# Designing a minibinder for UPF0102 protein J4F98_04005

The target is UPF0102 protein J4F98_04005, from Acidobacteriota.

Target sequence: MSGAEAEQAAADLLRKSGHRIVGRNVDTVGGELDLITMDGDTLCFVEVKARFDPRFGGAAAAVDRRKRSRLVRAAEAYLSDPDRTPLRLGPCRFDVVAATWQPELGEWRFTHYPDAFTVDDTGRRSWL

Starting binder: MLKKIGEEVKEAIKKGEANYAGPPEEREAAIVAIDNYIKFVETQKDKKALEERLKILERLKKLGKPPAGAELYDALIEAIKEKLKE

Backbone model:
């Protein structure tokens, strides 16, 4: 399954869960963001983990400290754009959607992990 | 006054006026953010929380000019300052 197929499936999952899709595959000076959504009043930066292997821990563990720091930097860059200033008025969080292969069923299963990590988990001082 | 300015900015966002010409999805999220923050200012009673948000607003204003919502930032700042006098 391609990264684009995983991203589309993640967007579909989140949309069914009531999220609004705000952006997909967004490039910033701070890095790339897979999905940006709104869950009620909260802006969610969602990392999509294709081909997740549950034998090596949960999906939250699949985003290591270095990746978490890069995601926070990318989110800060995204929200620093003057055209997006209203989006930074509310709270934000970082989520993971993980794709796990189901050999018995021959299909991929997508699991959403809301609030998978916080800015404090990165050790960064951030205005987020 | 804050509510009126908020409505004017949200209408500009809905119309996709030049400073809000982003995708419809970003515009909808911006509208939600404005509504939530106005509700926060109107209902928040913890002066420490209000002071923290004032510092954030003043910092955000310095990072770049808000689009046609500059009056919204000024209105929010003034509304918080008024509540802090209570």
């Amino acid at each position: 399954m391609s990264g684009a197929e995983a991203e589309q499936a993640a967007a579909d999952l989140l949309r069914k869960s009531g999220h609004r899709i705000v952006g997909r595959n967004v490039d910033t000076v701070g890095g790339e963001l897979d999905l940006i959504t709104m869950d009620g009043d909260t802006l969610c930066f969602v990392e999509v983990k294709a081909r997740f292997d549950p034998r090596f821990g949960g999906a939250a563990a699949a985003v290591d400290r270095r990746k978490r720091s890069r995601l926070v930097r990318a989110a800060e860059a995204y929200l620093s754009d003057p055209d997006r200033t209203p989006l930074r008025l509310g709270p934000c969080r970082f989520d993971v959607v993980a794709a796990t292969w189901q050999p018995e069923l021959g299909e991929w299963r997508f699991t959403h992990y809301p609030d998978a990590f916080t800015v404090d988990d990165t050790g960064r001082r951030s205005w987020l | 006054m804050l509510k009126k300015i908020g409505e004017e900015v949200k209408e500009a966002i809905k119309k996709g006026e030049a400073n809000y010409a982003g995708p419809p999805e970003e515009r909808e999220a911006a509208i939600v953010a404005i509504d939530n923050y106005i509700k926060f200012v109107e209902t928040q009673k913890d002066k420490k929380a209000l002071e923290e948000r004032l510092k954030i607003l003043e910092r955000l204003k310095k990072l770049g000019k808000p689009p046609a919502g500059a009056e919204l930032y000024d209105a929010l700042i003034e509304a918080i300052k008024e509540k802090l006098k209570e």

Every structure and binding outcome here is computed, not measured.

## The binder's second and third helices

What does swapping the binder's Ala30 to Lys do? Computed binding goes up. In helix 2, alanine contacts only the target's Pro86. Lysine also reaches Arg84 and Leu87 and hydrogen-bonds to the Asp83 backbone, suggesting that a long chain with a polar tip suits this spot. This design becomes the parent sequence, the best so far, on which the next round builds.

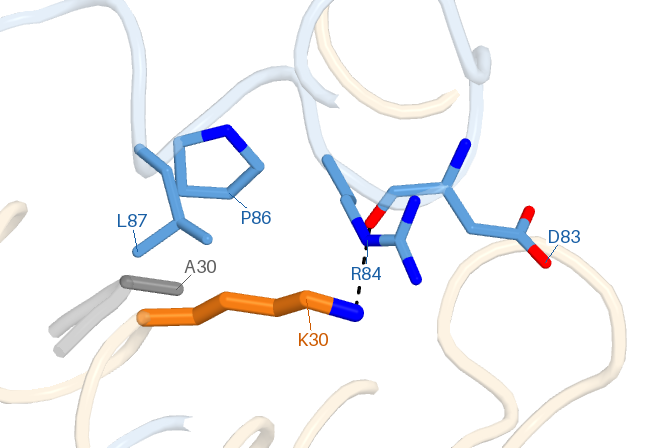
Ala30 to Lys beside Asp83, Arg84, Pro86 and Leu87, with the old side chain gray, the new one orange and target residues blue. These views use one predicted model apiece and draw its polar contacts as dashes; the text follows the consensus of the predictions, so the two can differ.

How do Glu26 to Gln and Ile56 to Gln fare together? Predicted affinity is far lower, with no reliable placement of the binder. Glu26 makes a salt bridge with the target's Arg84, which neutral glutamine cannot, and hydrogen-bonds to Tyr78. Ile56, in helix 3, has no consistent target contact. Either swap could be responsible.

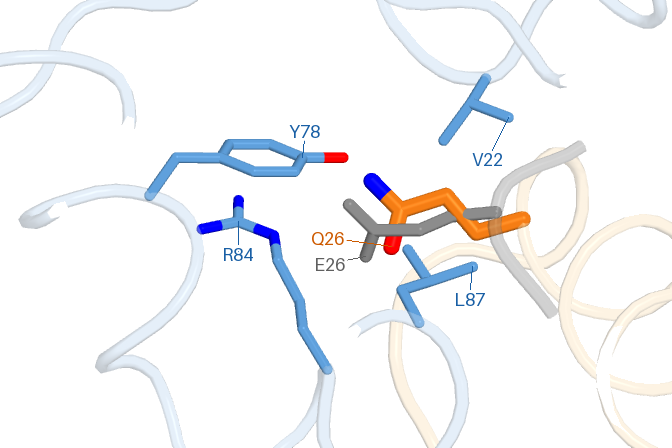
Glu26 to Gln with the target's Val22, Tyr78, Arg84 and Leu87.

What about Tyr37 to Asp? The variant is predicted to bind much more weakly, and its position becomes uncertain. The helix 2 tyrosine rests against the target's Leu89, and a short, charged side chain is probably a poor partner for that hydrophobic residue.

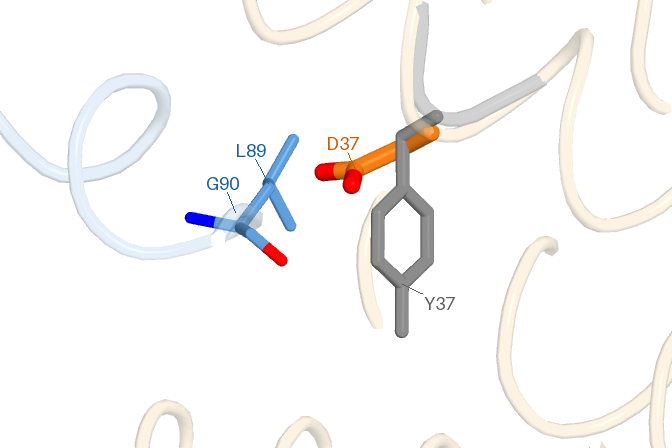
Tyr37 to Asp, overlaid on the earlier pose, with the target's Leu89 and Gly90.

How does Ile56 to Leu compare? It comes out far behind in the prediction, without a dependable binding arrangement. Ile56 has no lasting hold on the target in this parent sequence, so contacts do not explain the drop.

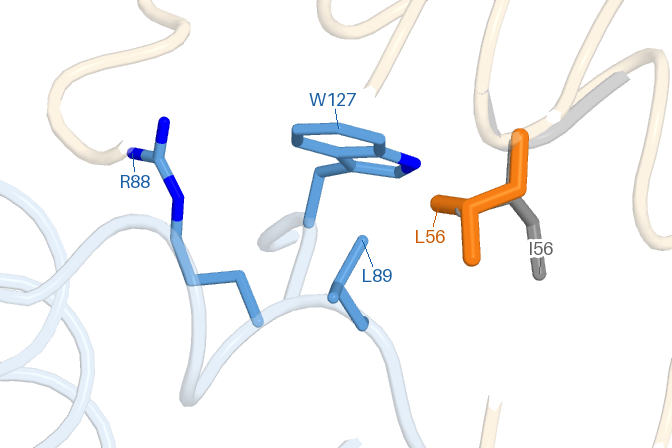
Ile56 to Leu, overlaid on the earlier pose, with the target's Arg88, Leu89 and Trp127.

## Around the target's Pro86 and Leu89

What follows from Ala18 to Pro with Tyr73 to Arg? The pair is predicted to bind more tightly and joins the parent sequence. Loop position 18 only grazes the target's Asp83 either way. In helix 4, arginine keeps tyrosine's contact with Leu89 but gives up Thr85. Meanwhile, the binder's Tyr37 gains contact with Asp41 and hydrogen bonds to the Pro86 and Gly90 backbones. That closer fit may explain the gain, though neither swap can take sole credit.

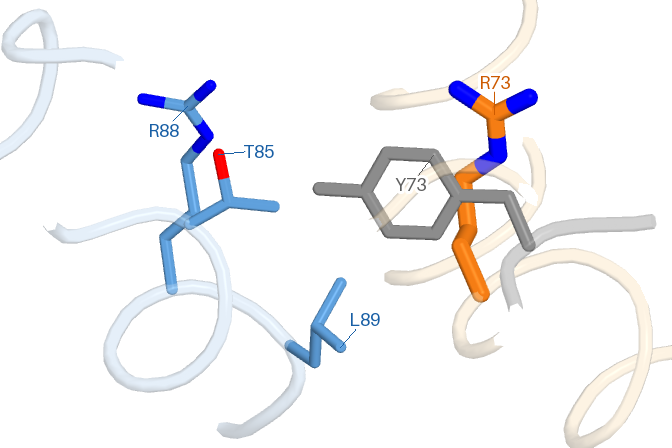
Tyr73 to Arg with the target's Thr85, Arg88 and Leu89.

And Lys30 to Ala with Phe40 to Arg? Computed binding falls sharply, and no convincing complex emerges. Alanine cannot make lysine's hydrogen bond to the target's Asp83, while Phe40, in helix 2, only brushes Asp41. Undoing the first round's swap plausibly hurts, but the new arginine may too.

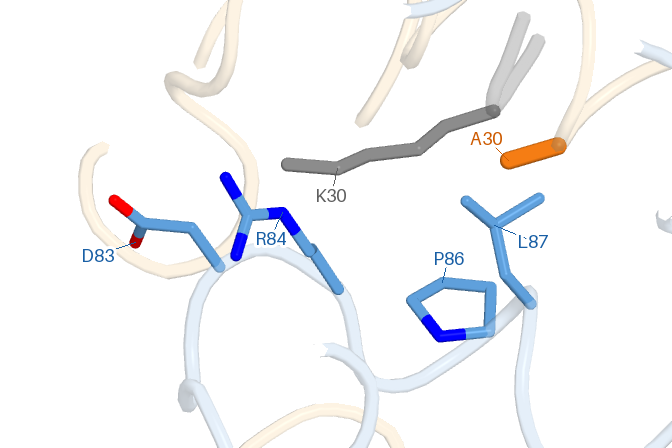
Lys30 to Ala with the target's Asp83, Arg84, Pro86 and Leu87.

What happens with Ile13 to Tyr and Glu26 to Asp? Predicted affinity is much lower, and the binder's placement is unresolved. Ile13, in helix 1, lies just within reach of the target's Pro86. Aspartate keeps glutamate's charge but may be too short for Arg84 and Tyr78; the bulky tyrosine is an equally possible cause.

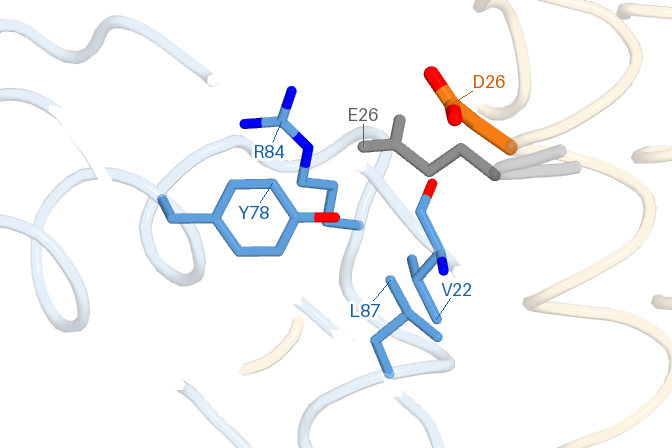
Glu26 to Asp, overlaid on the earlier pose, with the target's Val22, Tyr78, Arg84 and Leu87.

Where does Gly69 to Ser land? Behind the parent sequence in the prediction. Both residues only skim the target's Thr85 and Leu89, and serine also skims Pro86. In the same binder loop, Pro67 gains Thr85, but Lys65 loses Arg88 and Pro66 loses Pro82. The loop may need glycine's backbone freedom.

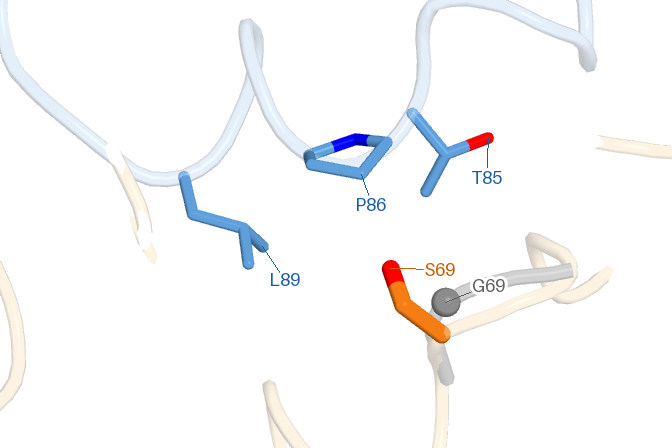
Gly69 to Ser with the target's Thr85, Pro86 and Leu89.

What is the effect of Arg73 to Met? Computed binding goes down. Methionine leaves the target's Leu89 and only brushes Thr85, and the binder's Tyr37 loses the very contacts it gained when Arg73 and Pro18 arrived. This suggests that arginine helps seat Tyr37.

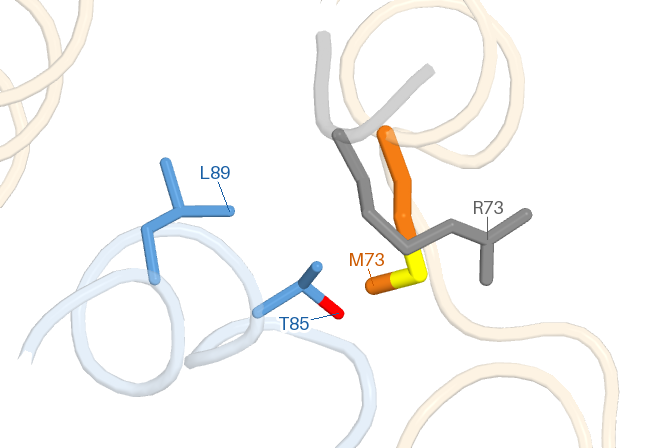
Arg73 to Met with the target's Thr85 and Leu89.

## The target's strands and the area near Trp127

How does Val32 to Phe perform? Predicted affinity is higher, and the swap is carried forward. Valine, in helix 2, touches only the target's Arg20, whereas the ring also covers Met38 and Gly40. The binder's Glu25, Ala33 and Tyr37 gain contacts with Ile21, Met38 and Pro86, respectively. The broader packing apparently outweighs the loss of Glu26's hydrogen bond to Tyr78 and some contact with Arg84.

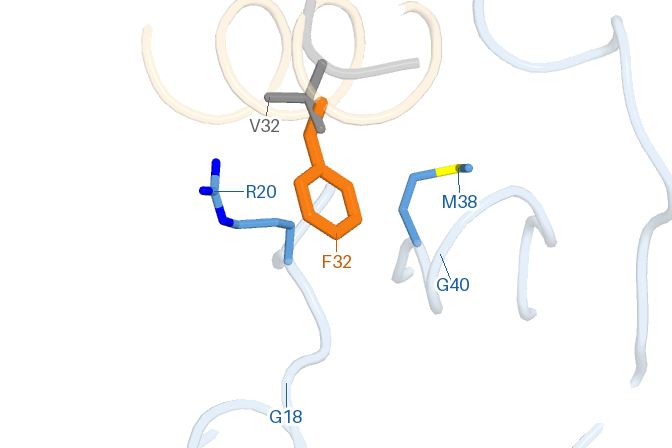
Val32 to Phe with the target's Gly18, Arg20, Met38 and Gly40.

What about Ile56 to Leu, now with Glu86 to Lys? Computed binding is about the same, so neither is kept. Ile56 now lies against the target's Gly90 and Pro91, and leucine retains Gly90. Binder position 86, at the chain's end, has no regular target contact with either charge.

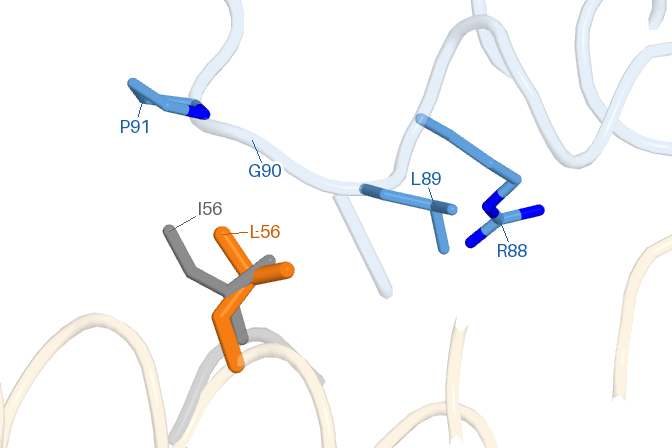
Ile56 to Leu with the target's Arg88, Leu89, Gly90 and Pro91.

What does Lys65 to Arg change? The design is predicted to bind more weakly. This loop lysine no longer engages the target consistently. Arginine reaches Trp127 and the binder's Glu26 picks up Val22, but Lys30 loses Pro86. Added contacts may not repay a disturbance elsewhere.

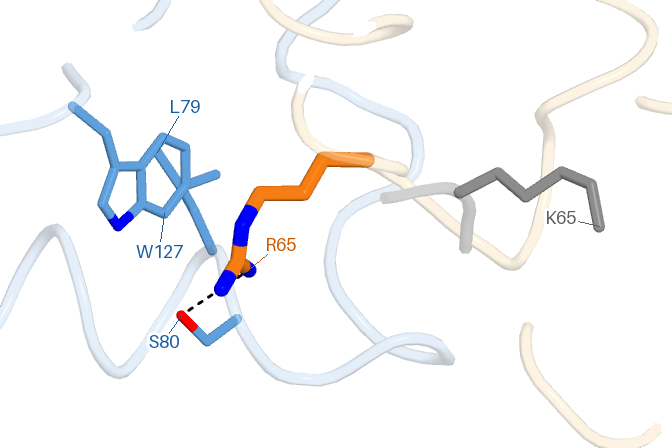
Lys65 to Arg with the target's Leu79, Ser80 and Trp127.

How do Ala29 to Tyr and Leu76 to Val compare? They come out far behind in the prediction, with no trustworthy docking position. Ala29, in helix 2, sits against the target's Val22, where tyrosine may not fit. Leu76, in helix 4, meets Leu89, which valine may not reach. Their effects cannot be separated.

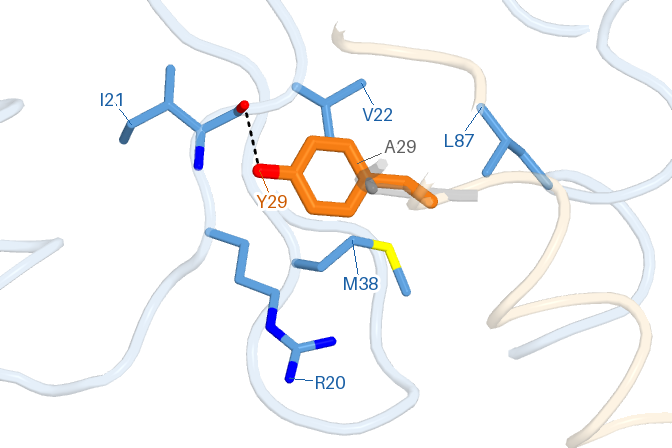
Ala29 to Tyr with the target's Arg20, Ile21, Val22, Met38 and Leu87.

## Along the target's Asp83 to Pro91

What comes of Glu25 to His with Lys30 to Ile? Predicted affinity is lower. In helix 2, histidine trades glutamate's salt bridge with the target's Arg15 and its Ile21 contact for a hydrogen bond to the Val22 backbone. Isoleucine still meets Pro86 and Leu87 but cannot hydrogen-bond to Asp83. Contacts shift elsewhere too, with the binder's Phe32 and Tyr37 each losing some. Either lost polar interaction could matter.

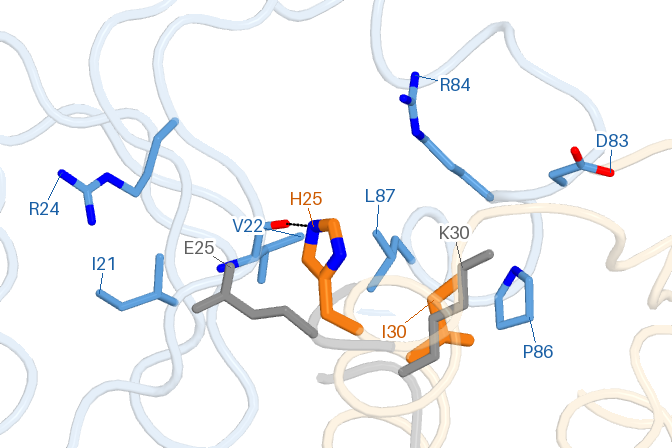
Lys30 to Ile and Glu25 to His with the target's Ile21, Val22, Asp83, Pro86 and Leu87.

And Ile56 to Leu alone, on the current parent sequence? Computed binding is essentially unchanged, and isoleucine stays. Both side chains contact the target's Gly90 and Pro91. The same swap caused a large predicted drop earlier, so its effect seems to depend on the surrounding design.

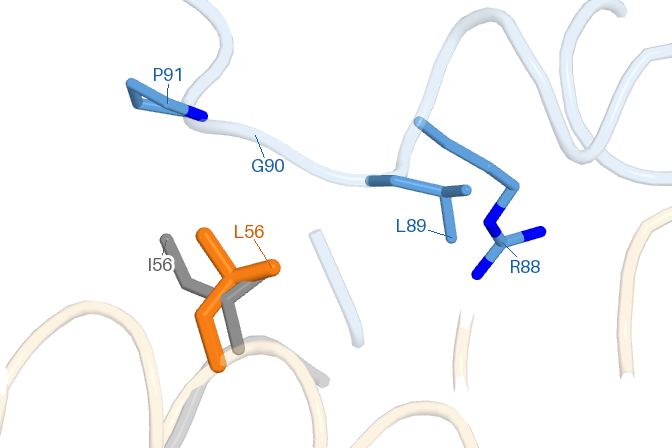
Ile56 to Leu with the target's Arg88, Leu89, Gly90 and Pro91.

How does Tyr37 to His fare? It is predicted to bind more weakly. Histidine keeps the target's Asp41 and Leu89 and the hydrogen bond to the Pro86 backbone. It loses packing against Pro86 and Gly90 and hydrogen bonds to the Leu87 and Leu89 backbones, despite gains at other binder positions. Like aspartate, it probably lacks tyrosine's reach and broad ring.

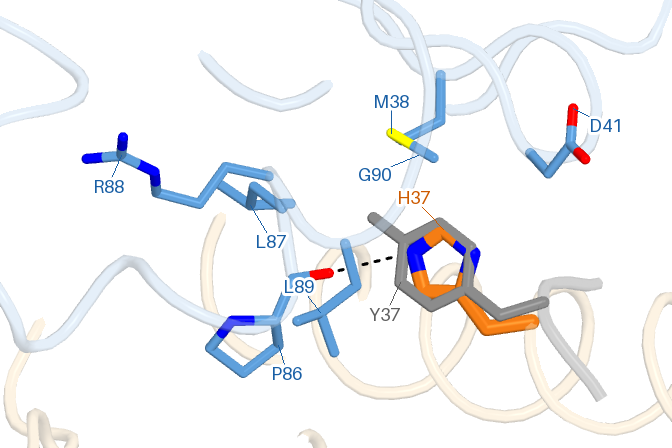
Tyr37 to His with the target's Asp41, Pro86, Leu87, Leu89 and Gly90.

What does Ala21 to Lys do? Predicted affinity holds level, and the swap is not kept. This loop alanine makes no sustained target contact, and lysine only grazes the target's Asp83, apparently too lightly to matter.

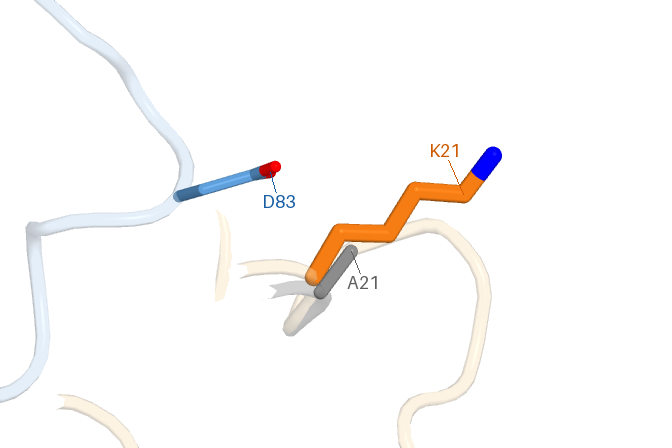
Ala21 to Lys with the target's Asp83.

## What this target wants

The best design carries Ala18 to Pro, Ala30 to Lys, Val32 to Phe and Tyr73 to Arg. It is predicted to bind far more tightly than the starting binder, with a confidently modelled interface.

Final binder: MLKKIGEEVKEAIKKGEPNYAGPPEEREAKIFAIDNYIKFVETQKDKKALEERLKILERLKKLGKPPAGAELRDALIEAIKEKLKE

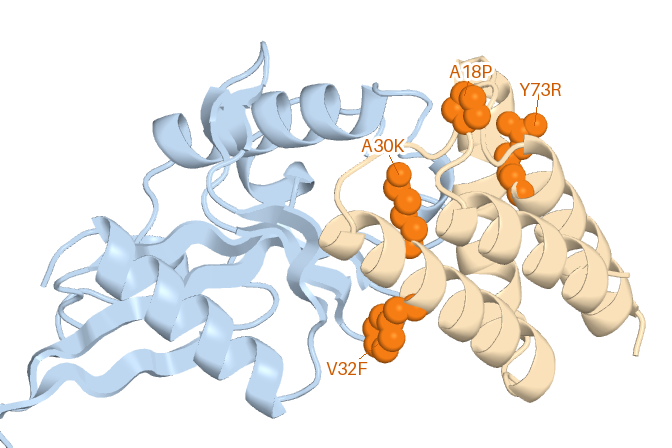
The final complex, with the target pale blue, the binder pale orange and side chains that differ from the start as orange spheres.

The predictions favor an interface carried by binder helix 2. Position 37 suits tyrosine, which both packs and hydrogen-bonds along the target's Pro86 to Gly90. Position 30 suits lysine, long enough to reach the Asp83 backbone, and position 32 suits an aromatic ring over Arg20, Met38 and Gly40. The binder's Leu57, Leu72, Arg73 and Leu76 surround the target's Leu89, with arginine preferred to methionine at 73.

Evidence from paired swaps is less certain, but it favors keeping glutamates at binder positions 25 and 26, opposite the target's Arg15 and Arg84, along with a small residue at 29 and leucine at 76. The predictions argue against aspartate or histidine at 37, serine at 69 and arginine at 65, even where such swaps add contacts.